The starting design was a 123-residue nanobody (VHH) modelled against acylphosphatase from Bacillota, lying across a helix, the following loop and a neighbouring strand of the target. Every structure and effect described here was predicted, and none was measured.

Target sequence: MMKRVNIEIFGRVQGVGFRYYSTQKANKLNISGWVTNRIDGSVEIDAQGEEKSIEKFIEWTKSGPSYARVDNINIKEKEIKDLENHEFNIR

Starting nanobody, numbered sequentially rather than by an antibody scheme: EVQVVESGGGLVQPGGSLRLSCAASGFTFTRYNRVVAWYRQAPGNQHERVAIISSDGDKHYPDSVKGRFTISRDNAKNTGYLQMNSLKSEDTAVYYCARPAVYSSGYTIRFYWGQGTQVTVSS

Modelled complex:
Amino acid sequence: MMKRVNIEIFGRVQGVGFRYYSTQKANKLNISGWVTNRIDGSVEIDAQGEEKSIEKFIEWTKSGPSYARVDNINIKEKEIKDLENHEFNIR
Amino acid sequence: EVQVVESGGGLVQPGGSLRLSCAASGFTFTRYNRVVAWYRQAPGNQHERVAIISSDGDKHYPDSVKGRFTISRDNAKNTGYLQMNSLKSEDTAVYYCARPAVYSSGYTIRFYWGQGTQVTVSS
């Protein structure tokens, strides 16, 4: 079953490789979408894929890269998109 | 009402061992929020994560402590542990435990921190 989520990650999460490792993790899980640094210092991810893959991806965001410190995560479920492209990109 | 309390710190000689404890209360524990993370901070430095155990039990350590520190947890007691062996002067720091609380049916995850426990490695 396909699932789409928007994930906002707060803490010391920029400048620690979060976007890079998110891309690697998403590609391993066949997740489409994007990751970006927000101006407020948070990381925002839009992710779509198989439900179990999305669950594994969310679990990873609880820890992130080794130098990250995750303080808070907000997740919103979103409507599935029809995607021509199954890439996961940094934005 | 959410509380995270570290204990077990103290003064120890180089090469010694300490076991830190992290008790958590004030939120509902499920198999999905069993993460325990240990951080340390020496004066003038940023927090360094020294151990994490994921909800499914996978453990991760930075090279600075790998082989010397072991994270574990007792889910029945809502308690995490950090066994620190072969301690060095460089390990002197305040050690903090971080635990997640999960709200809104899994849509909000907030990590709570204790006050810290001092570890001093000195002759």

In CDR3, Tyr107, Ile109 and Phe111 paired backbone to backbone with target Ile75, Ile73 and Asp71, and the latter two binder residues also packed against target Lys62. Tyr32 in CDR1 made a backbone hydrogen bond to that lysine. In CDR2, Ile52 rested on target Ser63 and Ser55 hydrogen-bonded to target Glu59. Framework residues, including His47, Arg49 and Trp113, met target Arg12 and the stretch from Ser63 to Arg69.

## Variant 1

Replacing Asp56 with Phe and Gly57 with Ser was predicted to improve binding. Asp56 had only grazed target Glu59, whereas Phe56 packed against it; position 57 had no lasting contact either way. Exchanging a like charge for a packing surface plausibly helped, though the replacements were not separated. Both entered the incumbent, the best design so far.

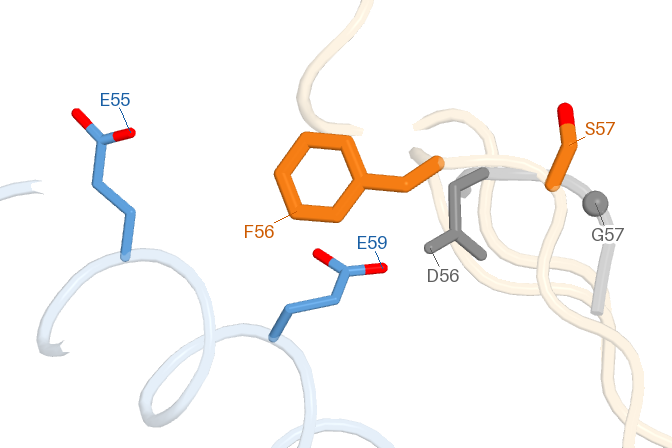
Asp56 to Phe and Gly57 to Ser near target Glu55 and Glu59, with old side chains gray, new ones orange and target residues blue. These views use one predicted model apiece and draw its polar contacts as dashes; the text goes by what most predictions agree on, which may be fewer bonds.

## Variant 2

Ile109 to Val with Arg110 to Gln gave a large predicted loss. Ile109 had packed against target Lys62 and Ile73, while Arg110 only brushed target Asp71 and Asn72. The variant could not be placed reliably, leaving the cause open.

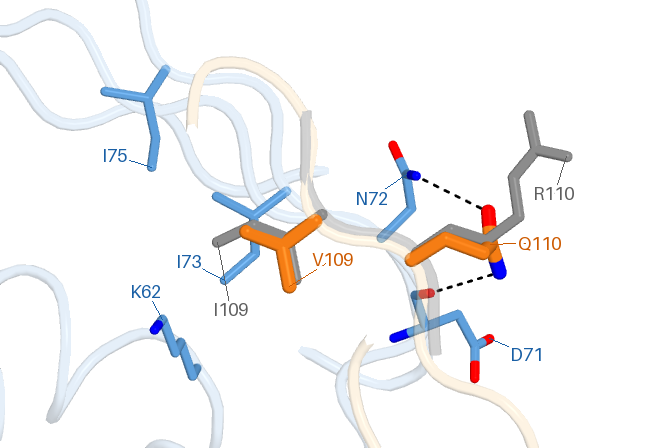
Ile109 to Val and Arg110 to Gln near target Lys62, Asp71, Asn72 and Ile73.

## Variant 3

With Tyr32 to Lys and Tyr107 to Leu, the modelled interface improved. Lys32 kept the backbone hydrogen bond to target Lys62. Leu107 retained the pairing and packing with target Ile75 but gave up a hydrogen bond to target Glu77, which was apparently dispensable. These contacts did not explain the gain. Both replacements were carried forward.

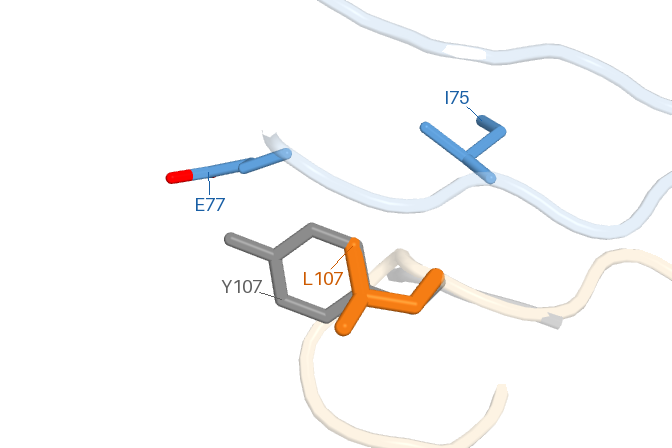
Tyr107 to Leu beside target Ile75 and Glu77.

## Variant 4

Leu107 to Tyr and Arg110 to Asp were expected to hurt badly, and no dependable binding arrangement emerged. Tyrosine had been accommodated at 107 before, so repulsion between Asp110 and target Asp71 was a possible, unisolated cause.

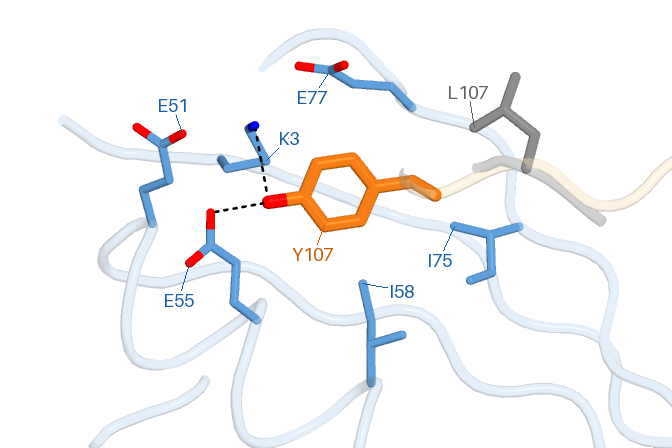
Leu107 to Tyr, with target residues including Ile58, Ile75 and Glu77.

## Variant 5

Phe56 to Tyr with Ile109 to Ser was predicted to be very damaging. The model found no convincing placement. A small polar serine would probably forfeit isoleucine's packing against target Lys62 and Ile73, although the added hydroxyl near target Glu59 could also have mattered.

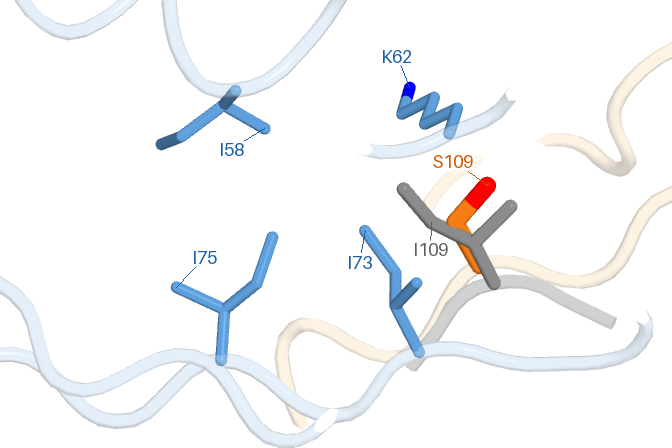
Ile109 to Ser among target Ile58, Lys62, Ile73 and Ile75.

## Variant 6

Ser54 to Ala and Thr108 to Ser produced a large predicted loss. Position 54 still skimmed target Glu59, and Ser108 gained a hydrogen bond to target Asn74, but Phe56 no longer packed against Glu59. That packing may have been worth more than the new bond.

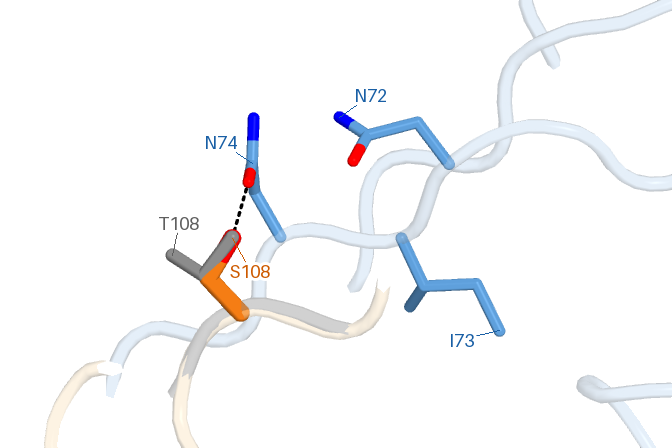
Thr108 to Ser beside target Asn72, Ile73 and Asn74.

## Variant 7

After Val35 to Arg and Ile109 to Val, the modelled interface deteriorated sharply. Arg35 formed a salt bridge with target Glu59 and contacted target Lys62 and Ser63. Val109 kept its backbone pairing but lost the packing against target Lys62 and Ile73, and Lys32 lost its hydrogen bond. The added contacts perhaps could not offset the shorter side chain, or the arginine itself fitted poorly.

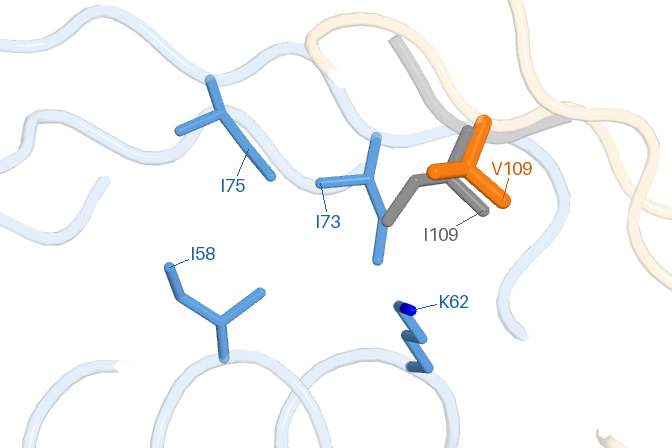
Ile109 to Val among target Ile58, Lys62, Ile73 and Ile75.

## Variant 8

Arg110 to Gln alone was predicted to impair binding severely. Yet Gln110 hydrogen-bonded to target Asn72 and the backbone of target Asp71, and its neighbours gained bonds too, so the contacts did not account for the loss. Arginine's charge may have complemented Asp71 without close contact, which would also fit variants 2 and 4.

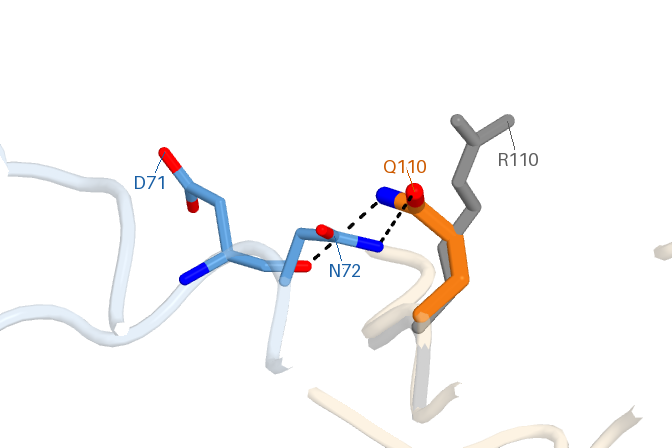
Arg110 to Gln beside target Asp71 and Asn72.

## Variant 9

Asn33 to Tyr was expected to hurt greatly. Asn33 had no persistent target contact, and the variant had no reliable placement. The bulky ring might have disturbed CDR1, but the contacts offered no explanation.

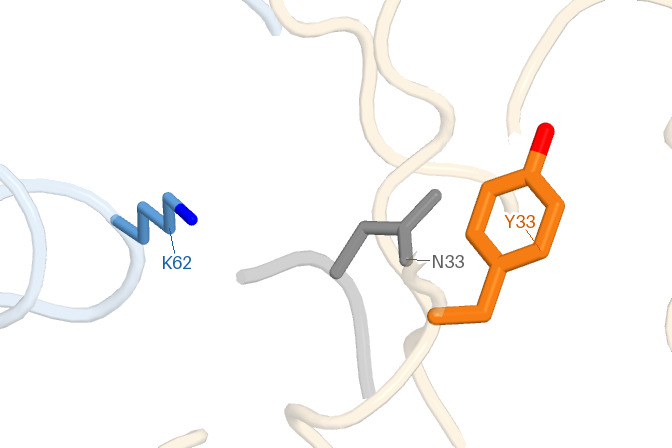
Asn33 to Tyr near target Lys62.

## Variant 10

Phe56 to Glu brought a large predicted loss. The packing against target Glu59 disappeared, as did a backbone hydrogen bond between His47 and target Arg12, despite new packing elsewhere. Together with the original aspartate, this suggested that an acid at 56 was a poor neighbour for Glu59.

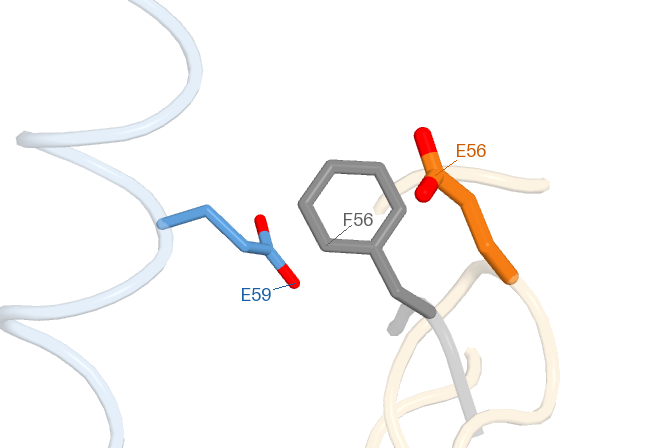
Phe56 to Glu near target Glu59.

## Variant 11

Ser54 to Lys with Leu107 to Ser was predicted to be highly damaging, and the complex was too uncertain to interpret. Serine would offer target Ile75 little nonpolar surface, while lysine might have crowded CDR2 near target Glu59.

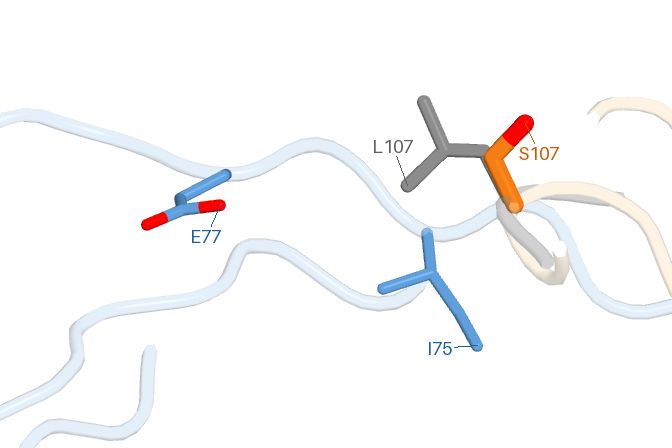
Leu107 to Ser beside target Ile75 and Glu77.

## Variant 12

Thr108 to Gln and Phe111 to Asp were predicted to impair binding heavily. No trustworthy arrangement remained. Phe111 had lain against target Lys62, Val70 and Asp71, so aspartate plausibly removed packing and brought like charges together; the part played by Gln108 was unknown.

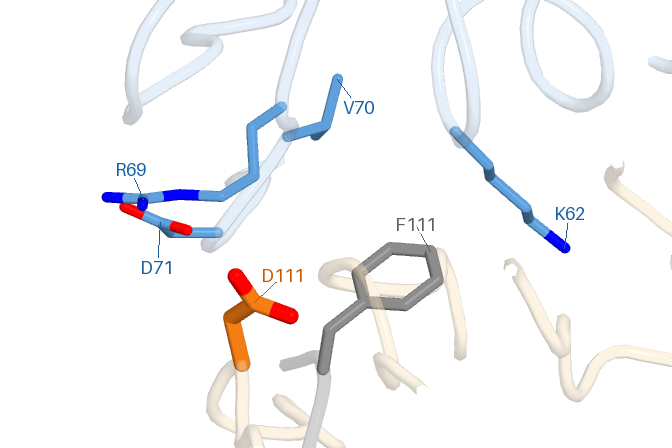
Phe111 to Asp among target Lys62, Arg69, Val70 and Asp71.

## Variant 13

Ser54 to Arg with Leu107 to Gly led to a steep predicted loss, without a dependable placement. Glycine had no side chain to cover target Ile75 and could have loosened the paired strand. As in variant 11, a long basic residue at 54 confounded the reading.

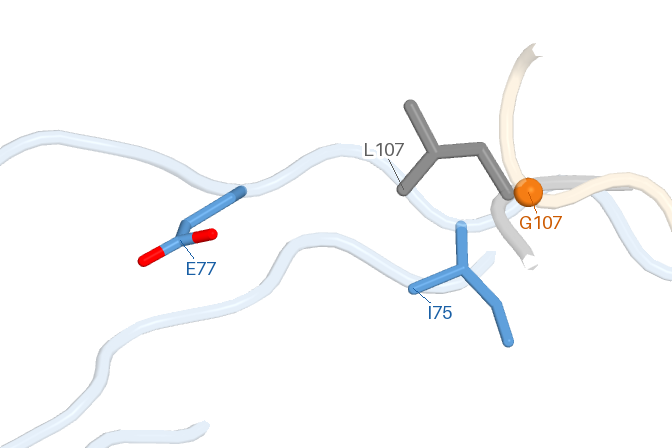
Leu107 to Gly beside target Ile75 and Glu77.

## Variant 14

Arg31 to Thr and Ser105 to Thr were expected to hurt. Neither position held a stable target contact before or after, so any effect was presumably indirect.

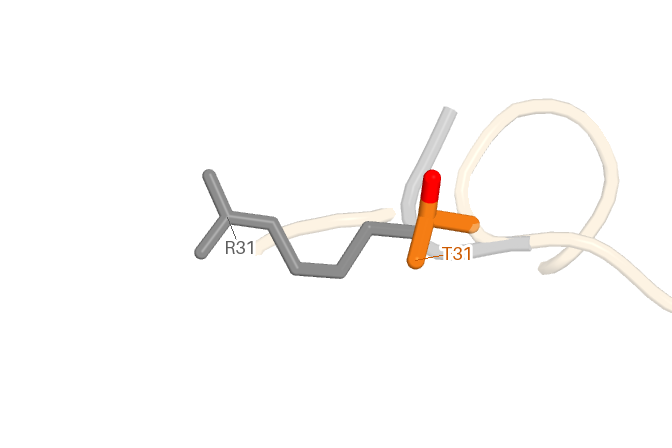
Arg31 to Thr, with no target residue close enough to draw.

## Variant 15

With Lys32 to Gly and Phe56 to Leu, the modelled interface deteriorated markedly. Position 32 lost its backbone hydrogen bond to target Lys62 and position 56 its packing against target Glu59, although Gln46 gained a bond to target Arg12. Leucine seemed unable to supply the ring's contact, but glycine's flexibility could also have contributed.

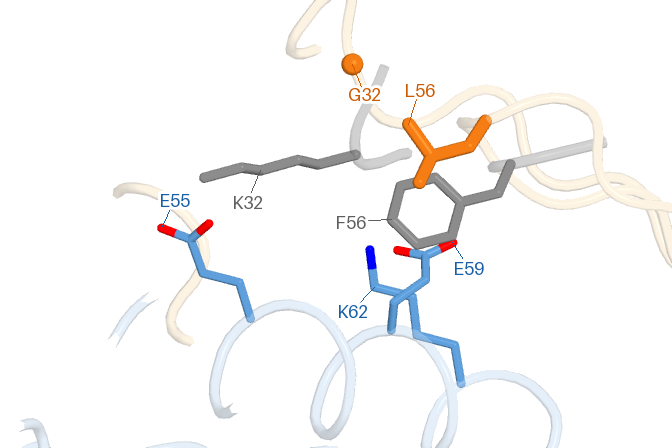
Lys32 to Gly and Phe56 to Leu near target Glu55, Glu59 and Lys62.

## Variant 16

Ile52 to His with Ile109 to Ser gave a large predicted loss, and the nanobody's position became uncertain. Both replacements put polar groups where isoleucines had packed, against target Ser63 and against target Lys62 and Ile73 respectively. Either could have been responsible.

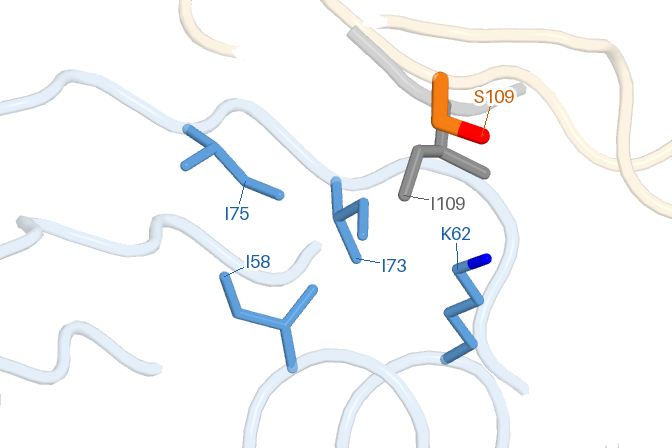
Ile109 to Ser with target Ile58, Lys62, Ile73 and Ile75.

## Variant 17

Ser55 to Arg and Phe111 to Val were predicted to impair binding. Arg55 traded serine's hydrogen bonds to target Glu59 for packing and a salt bridge, while Ile52 and Phe56 lost their packing. Val111 kept its strand contacts but no longer reached target Lys62. These losses apparently outweighed the new contacts here and elsewhere.

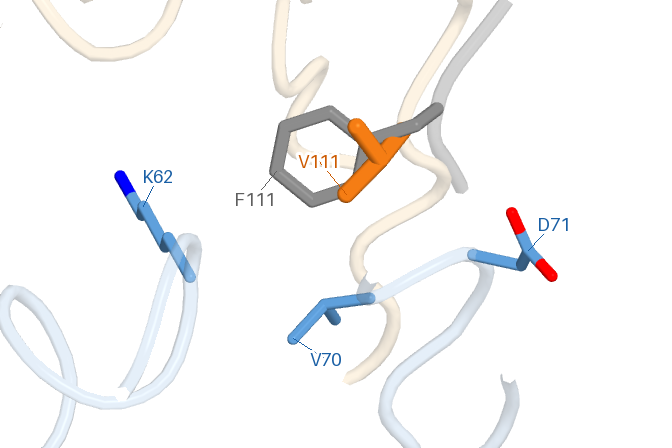
Phe111 to Val among target Lys62, Val70 and Asp71.

## Variant 18

Pro100 to Glu was predicted to be advantageous. Proline had made no lasting contact, whereas Glu100 packed against target Lys62 and formed a salt bridge with it. Ser55 also gained a hydrogen bond to that lysine, while Lys32 and His47 lost backbone hydrogen bonds to the target. Pairing the charge of a lysine already flanked by Ile109 and Phe111 probably drove the gain. This variant became the incumbent.

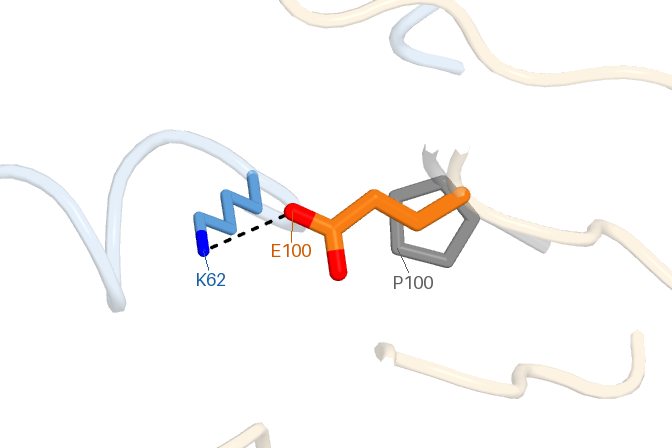
Pro100 to Glu beside target Lys62.

## The final design and the target's preferences

Variant 18 was the best overall, combining Tyr32 to Lys, Asp56 to Phe, Gly57 to Ser, Pro100 to Glu and Tyr107 to Leu. Its interface was modelled with confidence, and its predicted binding was far better than at the start.

Final sequence: EVQVVESGGGLVQPGGSLRLSCAASGFTFTRKNRVVAWYRQAPGNQHERVAIISSFSDKHYPDSVKGRFTISRDNAKNTGYLQMNSLKSEDTAVYYCAREAVYSSGLTIRFYWGQGTQVTVSS

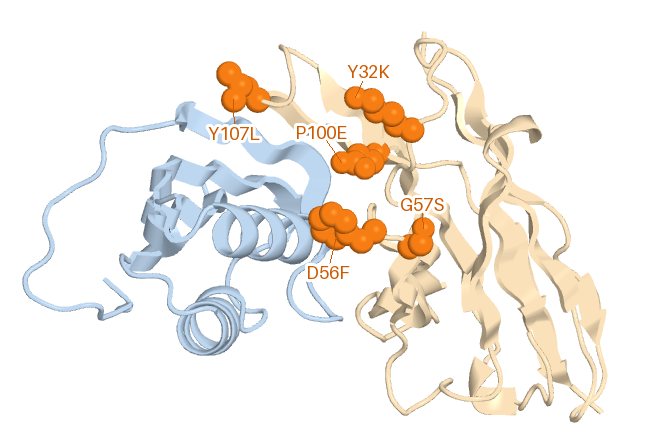
The final complex, with the target pale blue, the binder pale orange and side chains that differ from the start as orange spheres.

The predictions favored a CDR3 paired along the target strand from Asp71 to Ile75, with substantial hydrophobic side chains: Leu107, Ile109 and Phe111. On the helix, they favored an acid at binder position 100 for target Lys62, and Phe56 with small polar Ser54 and Ser55 around target Glu59. Binder Ile52 and Arg49 held target Ser63, with Arg49 and Glu48 covering the following loop and His47 and Trp113 meeting the target's arginines.

The predictions also favored keeping binder Arg110 and Asn33 despite their scant contacts, and avoiding an acid at 56. Smaller or polar replacements for Leu107, Ile109 and Phe111, and long basic residues at 54 or 55, were disfavored, though only tested alongside other changes. Extra hydrogen bonds or salt bridges brought no predicted gain when existing packing was lost.